The target is a virion protein from Gammaproteobacteria, or possibly one domain of it. Its binding site spans several helices and the loops around them, mixing aromatic and aliphatic side chains with charged residues and exposed backbone.

Target sequence: MTLNSSQPRGLRNNNPGNLRGSDAFKWQGEMGRDNKDFVVFDTPENGLRALARILQTYRNRYGLNTIEGVLSRYAPPSENNTESYIKHAVRAMGLSRHTPLTGQDYPRLMAVIVAHENGQQPFSLAQLTEGYKRGFV

The binder was a 118-residue nanobody, which began as: QVQLVETGGGLVQAGGSLRLSCATSGFISKIGFAGWYRQAPGKERELVASIFRSGSTLYADSVKGRFTISRDNAKNTISLEMNSLKPDDTAVYYCNIYLYGRTLEDNWGQGTQVTVSS

Residues are numbered sequentially along each chain, not by an antibody scheme. All structures here were generated by a model, and every effect on binding was predicted from those interfaces rather than measured.

At the start, the binder's CDR3 stretched from the target's Arg20 loop to its Arg61 and Tyr62, while CDR2 lay against the helix carrying target Glu68 and Ser72. Each round edited the running best and was compared with it.

What was modeled in round 1 was N96Y with L104V, both in CDR3, and the pair appeared to impair binding severely. Binder Asn96 had only grazed target Tyr62 and Arg73, whereas Leu104 had nestled among target Phe25, Trp27, Arg53, Ile54 and Thr57. The variant could not be placed reliably, so its contacts were unknown. Valine may have been too short for that largely hydrophobic pocket, or tyrosine too bulky at position 96.

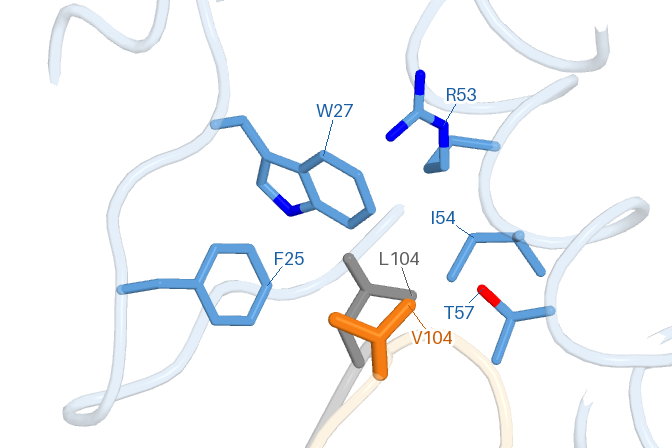
L104V beside target Phe25, Trp27, Arg53, Ile54 and Thr57, with the old side chain gray, the new one orange and the target's residues blue. Dashes in these pictures mark polar contacts in a single prediction; only those that persist from model to model count as bonds in the text.

If F52Y in CDR2 and T103P in CDR3 were applied, as in round 2, binding was predicted to fall sharply. Binder Phe52 had rested on target Glu68, Gly69 and Ser72, and Thr103 had touched target Arg20 and hydrogen-bonded to the Gly21 backbone. Again no trustworthy pose emerged. Proline restricts a loop and cannot donate a hydrogen bond, while tyrosine adds a hydroxyl that needs room and a partner. Either could have been responsible.

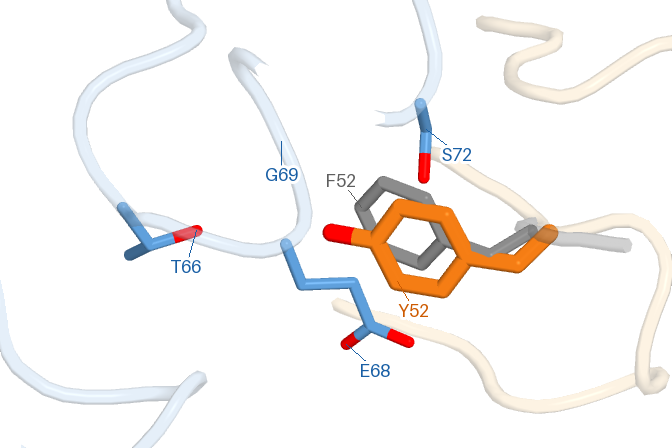
F52Y near target Thr66, Glu68, Gly69 and Ser72, with the variant laid onto the earlier design's pose.

In round 3, the affinity of the CDR1 variant G32N was estimated to be lower than that of the running best. Binder Gly32 had just brushed target Ser72. Asparagine reached target Pro76 and hydrogen-bonded to Ser78, and CDR3 picked up contacts too. However, binder Phe52 lost target Glu68, and binder Arg53 lost target Ser78 and Glu79. The gains may have come at the cost of unseating CDR2.

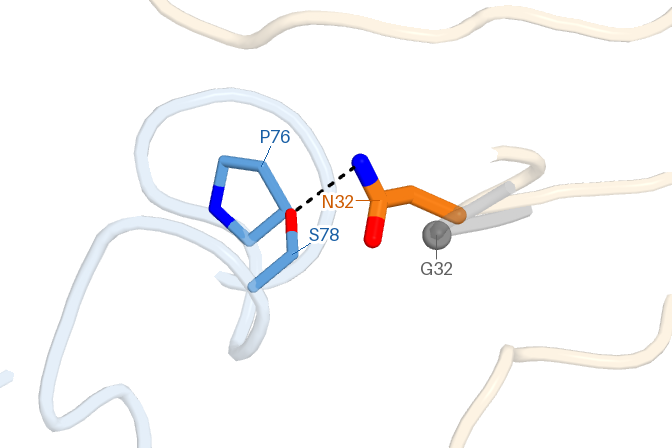
G32N with target Pro76 and Ser78, the old binder laid onto the new pose.

Round 4 combined F33V in CDR1 with E105D in CDR3, and the substitutions greatly enhanced predicted affinity. Binder Phe33 had lain against target Leu64 alone, but the smaller valine also met Ser72 and Arg73. Asp105 kept glutamate's hydrogen bond to target Ser22 without the accompanying packing, and binder Thr103 let go of target Arg20. Valine may have let the surfaces settle closer, and aspartate has less flexibility to lose on binding, though their shares could not be separated. Both edits entered the running best.

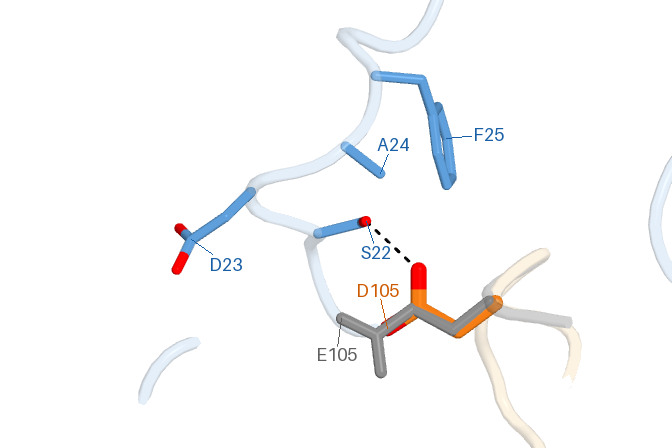
E105D beside target Ser22, Asp23, Ala24 and Phe25.

With F52L, in round 5, the binder was expected to bind less tightly. Leucine retained target Glu68 and Gly69 but no longer covered Ser72, although binder Thr103 regained target Arg20. Glycine and serine leave a shallow patch on a helix, which a flat ring probably covers better than a branched chain does.

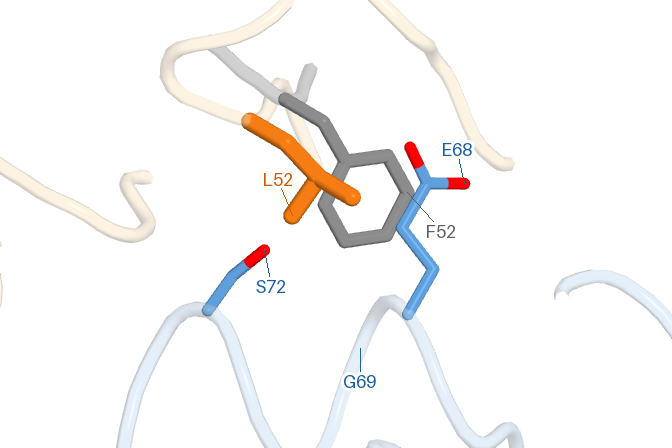
F52L against target Glu68, Gly69 and Ser72.

Round 6 modeled V33I together with S56Q in CDR2, and binding appeared to suffer greatly. Isoleucine kept valine's contacts with target Leu64 and Arg73 but lost Ser72. Binder Ser56 had hydrogen-bonded to target Glu68, which the longer glutamine scarcely reached. Renewed packing of binder Asp105 on target Ser22 did not compensate. Both edits enlarged a side chain, suggesting that this region had little spare room.

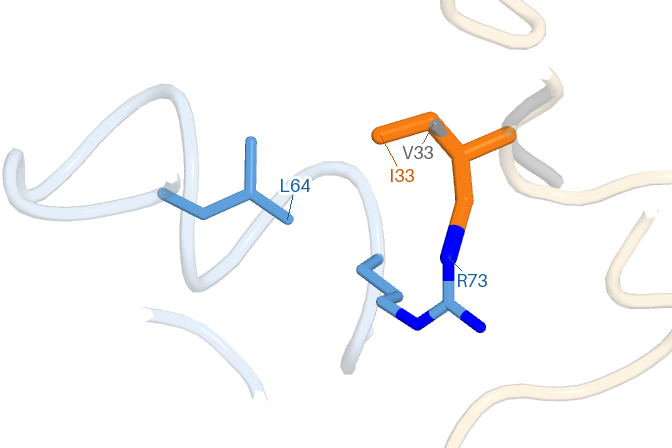
V33I with target Leu64 and Arg73, the old binder laid onto the new pose.

When round 7 applied R102K and L104F to CDR3, predicted binding went down. Binder Arg102 had packed against target Leu19 and Tyr74, hydrogen-bonded to the backbones of Arg20 and Tyr74, and formed a salt bridge with Glu117. Lysine preserved only the salt bridge and the Tyr74 packing. Phe104 kept most of leucine's pocket but lost target Arg53 and a backbone hydrogen bond to target Arg61, and neighboring contacts also shifted. Conserving charge and hydrophobicity was apparently not enough without conserving shape.

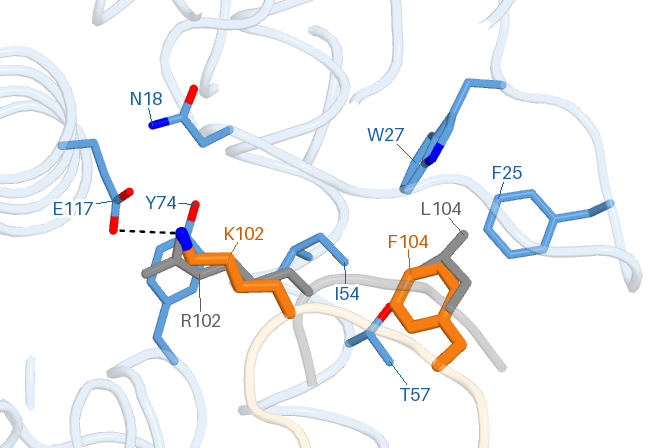
R102K and L104F among target Asn18, Phe25, Trp27, Ile54, Thr57, Tyr74 and Glu117.

The affinity of round 8's L104Y variant was estimated to be far below that of the running best. Of leucine's partners on the target, tyrosine retained just Phe25 and Thr57. Binder Asp105 also lost its hydrogen bond to target Ser22, and Asp106 its packing on target Arg61. This lone edit showed that position 104 mattered in its own right. A large ring with a polar tip probably fitted the pocket poorly and disturbed the adjoining loop.

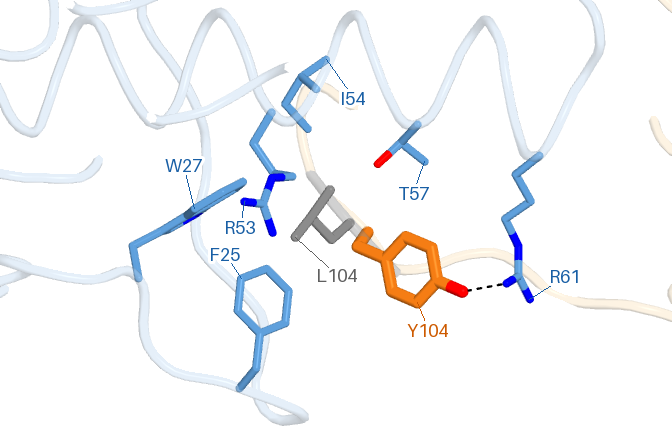
L104Y amid target Phe25, Trp27, Arg53, Ile54, Thr57 and Arg61.

In round 9, the R102F and L104D substitutions sharply reduced predicted affinity. Phe102 still lay against target Leu19 and Tyr74, but arginine's hydrogen bonds and its salt bridge to Glu117 were gone. Asp104 only skimmed target Thr57, Arg61 and Tyr62, leaving leucine's hydrophobic contacts unmade. Binder Arg53 and Thr103 lost contacts as well. Each edit seemed to offer the opposite of what its surroundings suited: an uncharged ring near an acid, and an acid near a greasy pocket.

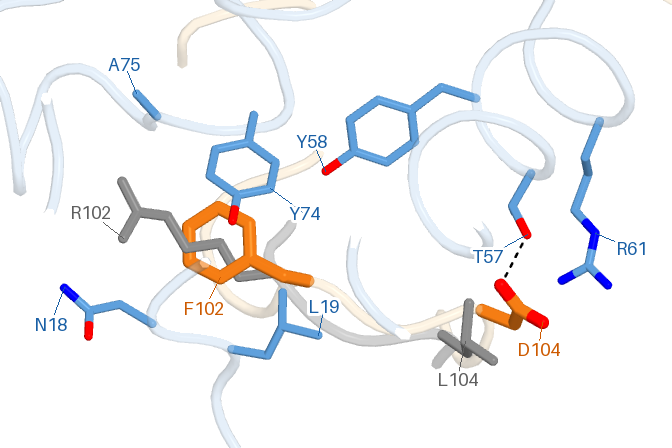
R102F and L104D with target Asn18, Leu19, Thr57, Tyr58, Arg61, Tyr74 and Ala75.

With Y100H and R102E in CDR3, the round 10 binder was expected to bind much less tightly. Binder Tyr100 had leaned on target Arg20, while histidine found no lasting partner. Glu102 kept only target Leu19, and binder Thr103 lost its bond to the target's Gly21 backbone. Replacing the partner of target Glu117 with another acid was a plausible cause, although histidine may have contributed.

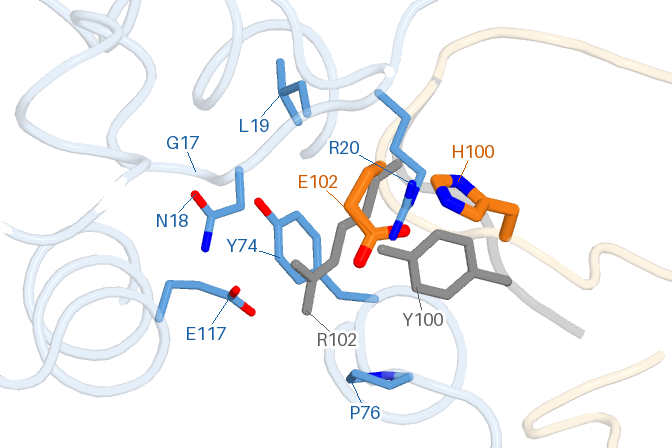
R102E and Y100H near target Gly17, Asn18, Leu19, Arg20, Tyr74, Pro76 and Glu117.

What was modeled in round 11 was G32N again, now alongside Val33 and Asp105, and it appeared to enhance binding. Where glycine had hardly touched target Ser72, asparagine hydrogen-bonded to the backbones of Ser72, Ala75 and Pro76, bonded to Thr82, and packed against Ser72 and Thr82. Its amide both donates and accepts hydrogen bonds, which suits exposed backbone. Binder Val33 gave up target Leu64, Arg102 traded target Leu19 for Asn18, and the backbone bond to target Tyr58 passed from binder Gly101 to Thr103.

The same edit had lowered predicted affinity in round 3, so its value depended on context. Perhaps the smaller neighbor at position 33 now let it sit differently. Asn32 joined the running best.

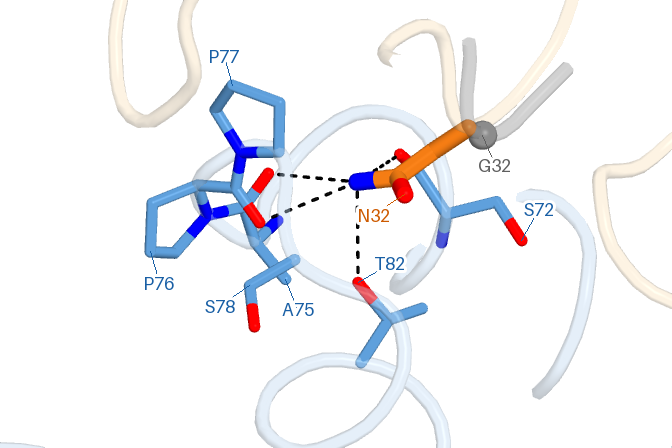
G32N among target Ser72, Ala75, Pro76, Pro77, Ser78 and Thr82.

If G101A and T103I were applied to CDR3, as in round 12, binding was predicted to drop steeply. Binder Gly101 had skirted target Arg20 and the stretch from Arg73 to Pro77, and alanine now pressed on Pro76. Ile103 packed against target Arg20 and Gly21 but lacked threonine's backbone bond to Tyr58. Binder Arg102 rearranged its contacts, and Asp105 exchanged its bond to target Ser22 for one to Tyr62. Added bulk on either side of Arg102 may have distorted the loop, outweighing the extra packing.

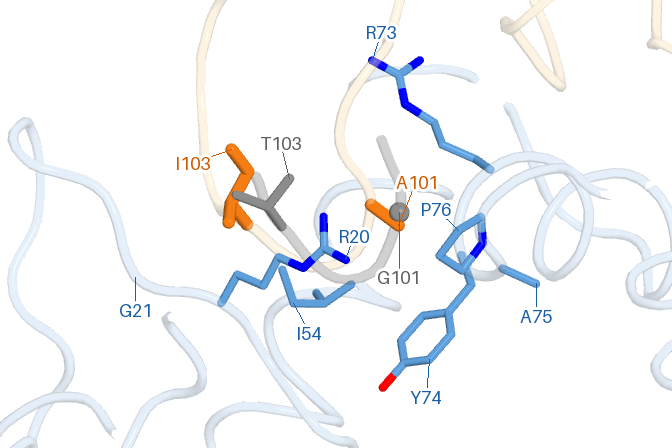
G101A and T103I with target Arg20, Gly21, Ile54, Arg73, Tyr74, Ala75 and Pro76.

Round 13 returned to F52L, and this variant's affinity was estimated to be much lower than that of the running best. Binder Phe52 by then covered target Leu64, Glu68, Gly69 and Ser72, whereas leucine merely grazed Ser72. Binder Asn32 also lost its bonds to target Ala75 and Pro76 and its packing on Thr82. The ring may have been supporting the CDR1 network, which would explain a larger penalty than in round 5.

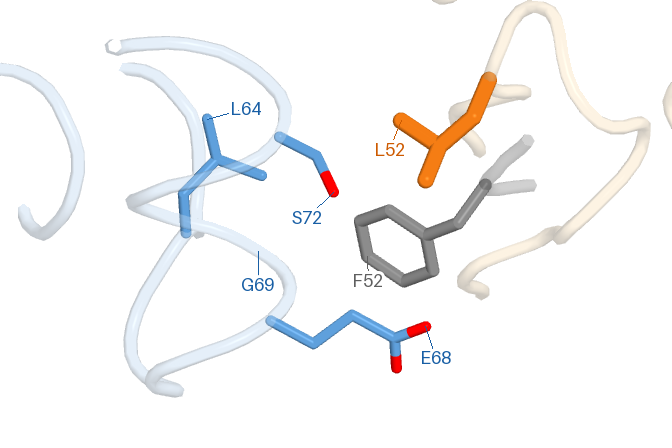
F52L beside target Leu64, Glu68, Gly69 and Ser72.

The N32H substitution of round 14 reduced predicted affinity. Histidine made none of asparagine's hydrogen bonds and only brushed target Glu79, which binder Arg53 no longer touched. Although also polar, the larger, rigid ring probably could not present its donors and acceptors where the amide had.

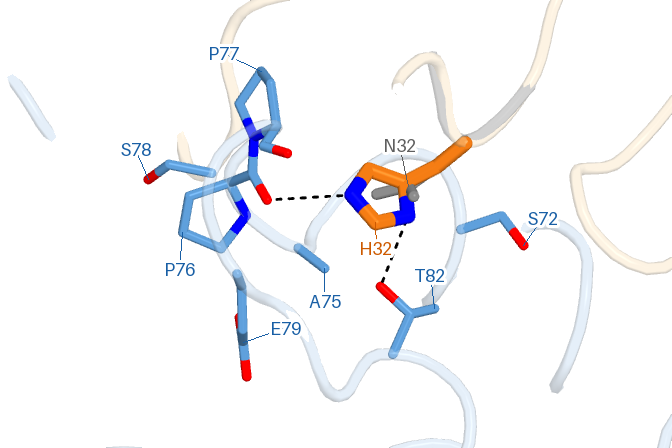
N32H near target Ser72, Ala75, Pro76, Pro77, Ser78, Glu79 and Thr82.

With Y98G and Y100R in CDR3, the round 15 binder was expected to bind more tightly. Binder Tyr98 had packed against target Arg73, which glycine hardly touched. Tyr100 had only light contact with target Arg73 and Pro77, and its replacement put a positive charge near target Arg20, normally an unfavorable pairing. Binder Leu104 regained its backbone bond to target Arg61, but the contacts did not really explain the gain. Both edits were kept.

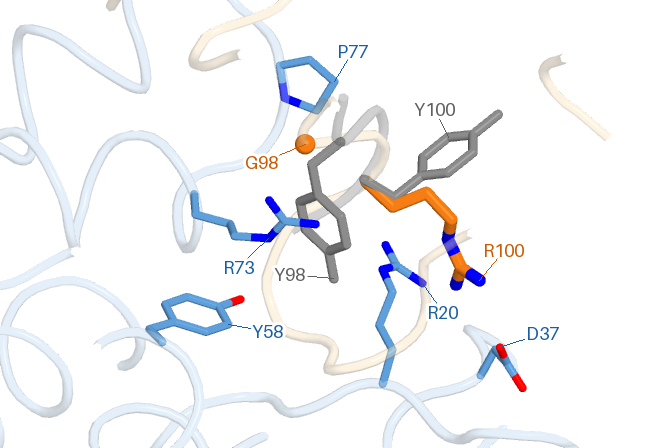
Y100R and Y98G with target Arg20, Asp37, Tyr58, Arg73 and Pro77.

That design was the overall best, carrying G32N, F33V, Y98G, Y100R and E105D. Its interface was modeled with confidence, and it was predicted to bind far better than the starting nanobody.

Final sequence: QVQLVETGGGLVQAGGSLRLSCATSGFISKINVAGWYRQAPGKERELVASIFRSGSTLYADSVKGRFTISRDNAKNTISLEMNSLKPDDTAVYYCNIGLRGRTLDDNWGQGTQVTVSS

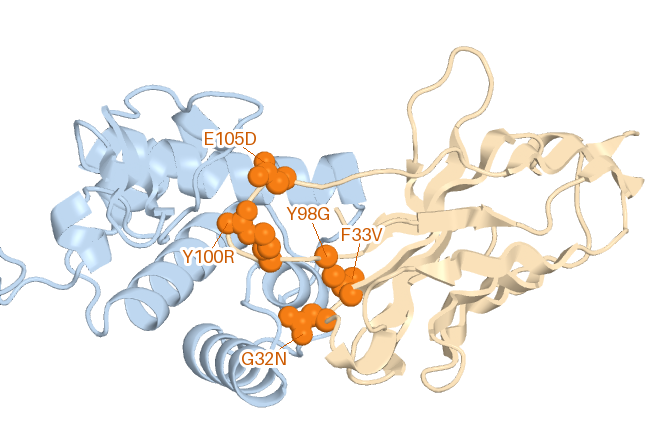
The whole final complex, with the target pale blue, the binder pale orange and the side chains that differ from the start as orange spheres.

Against this target, the predictions favored a CDR3 held by Leu104 in the pocket of target Phe25, Trp27, Ile54 and Thr57, and by Arg102 between the target's Arg20 and Tyr74 backbones and its Glu117. The evidence for arginine came only from paired edits. Binder Asp105 bonded to target Ser22, while Asp106 and the framework's Tyr37 and Trp108, none of them varied, held the patch around target Arg61 and Tyr62.

Around target Ser72, the predictions favored a flat phenylalanine at binder position 52 and an asparagine at 32 to meet exposed backbone, the latter only once Val33 and Asp105 were present. Compact residues at 33 and 56 were part of the best design, as were Gly98 and Arg100, which were supported only as a pair.

The predictions argued against leucine at 52, histidine at 32 and tyrosine at 104. Less directly, they discouraged other departures from Leu104 or Arg102, added bulk at 33, 56, 96 or 101, and proline or isoleucine at 103.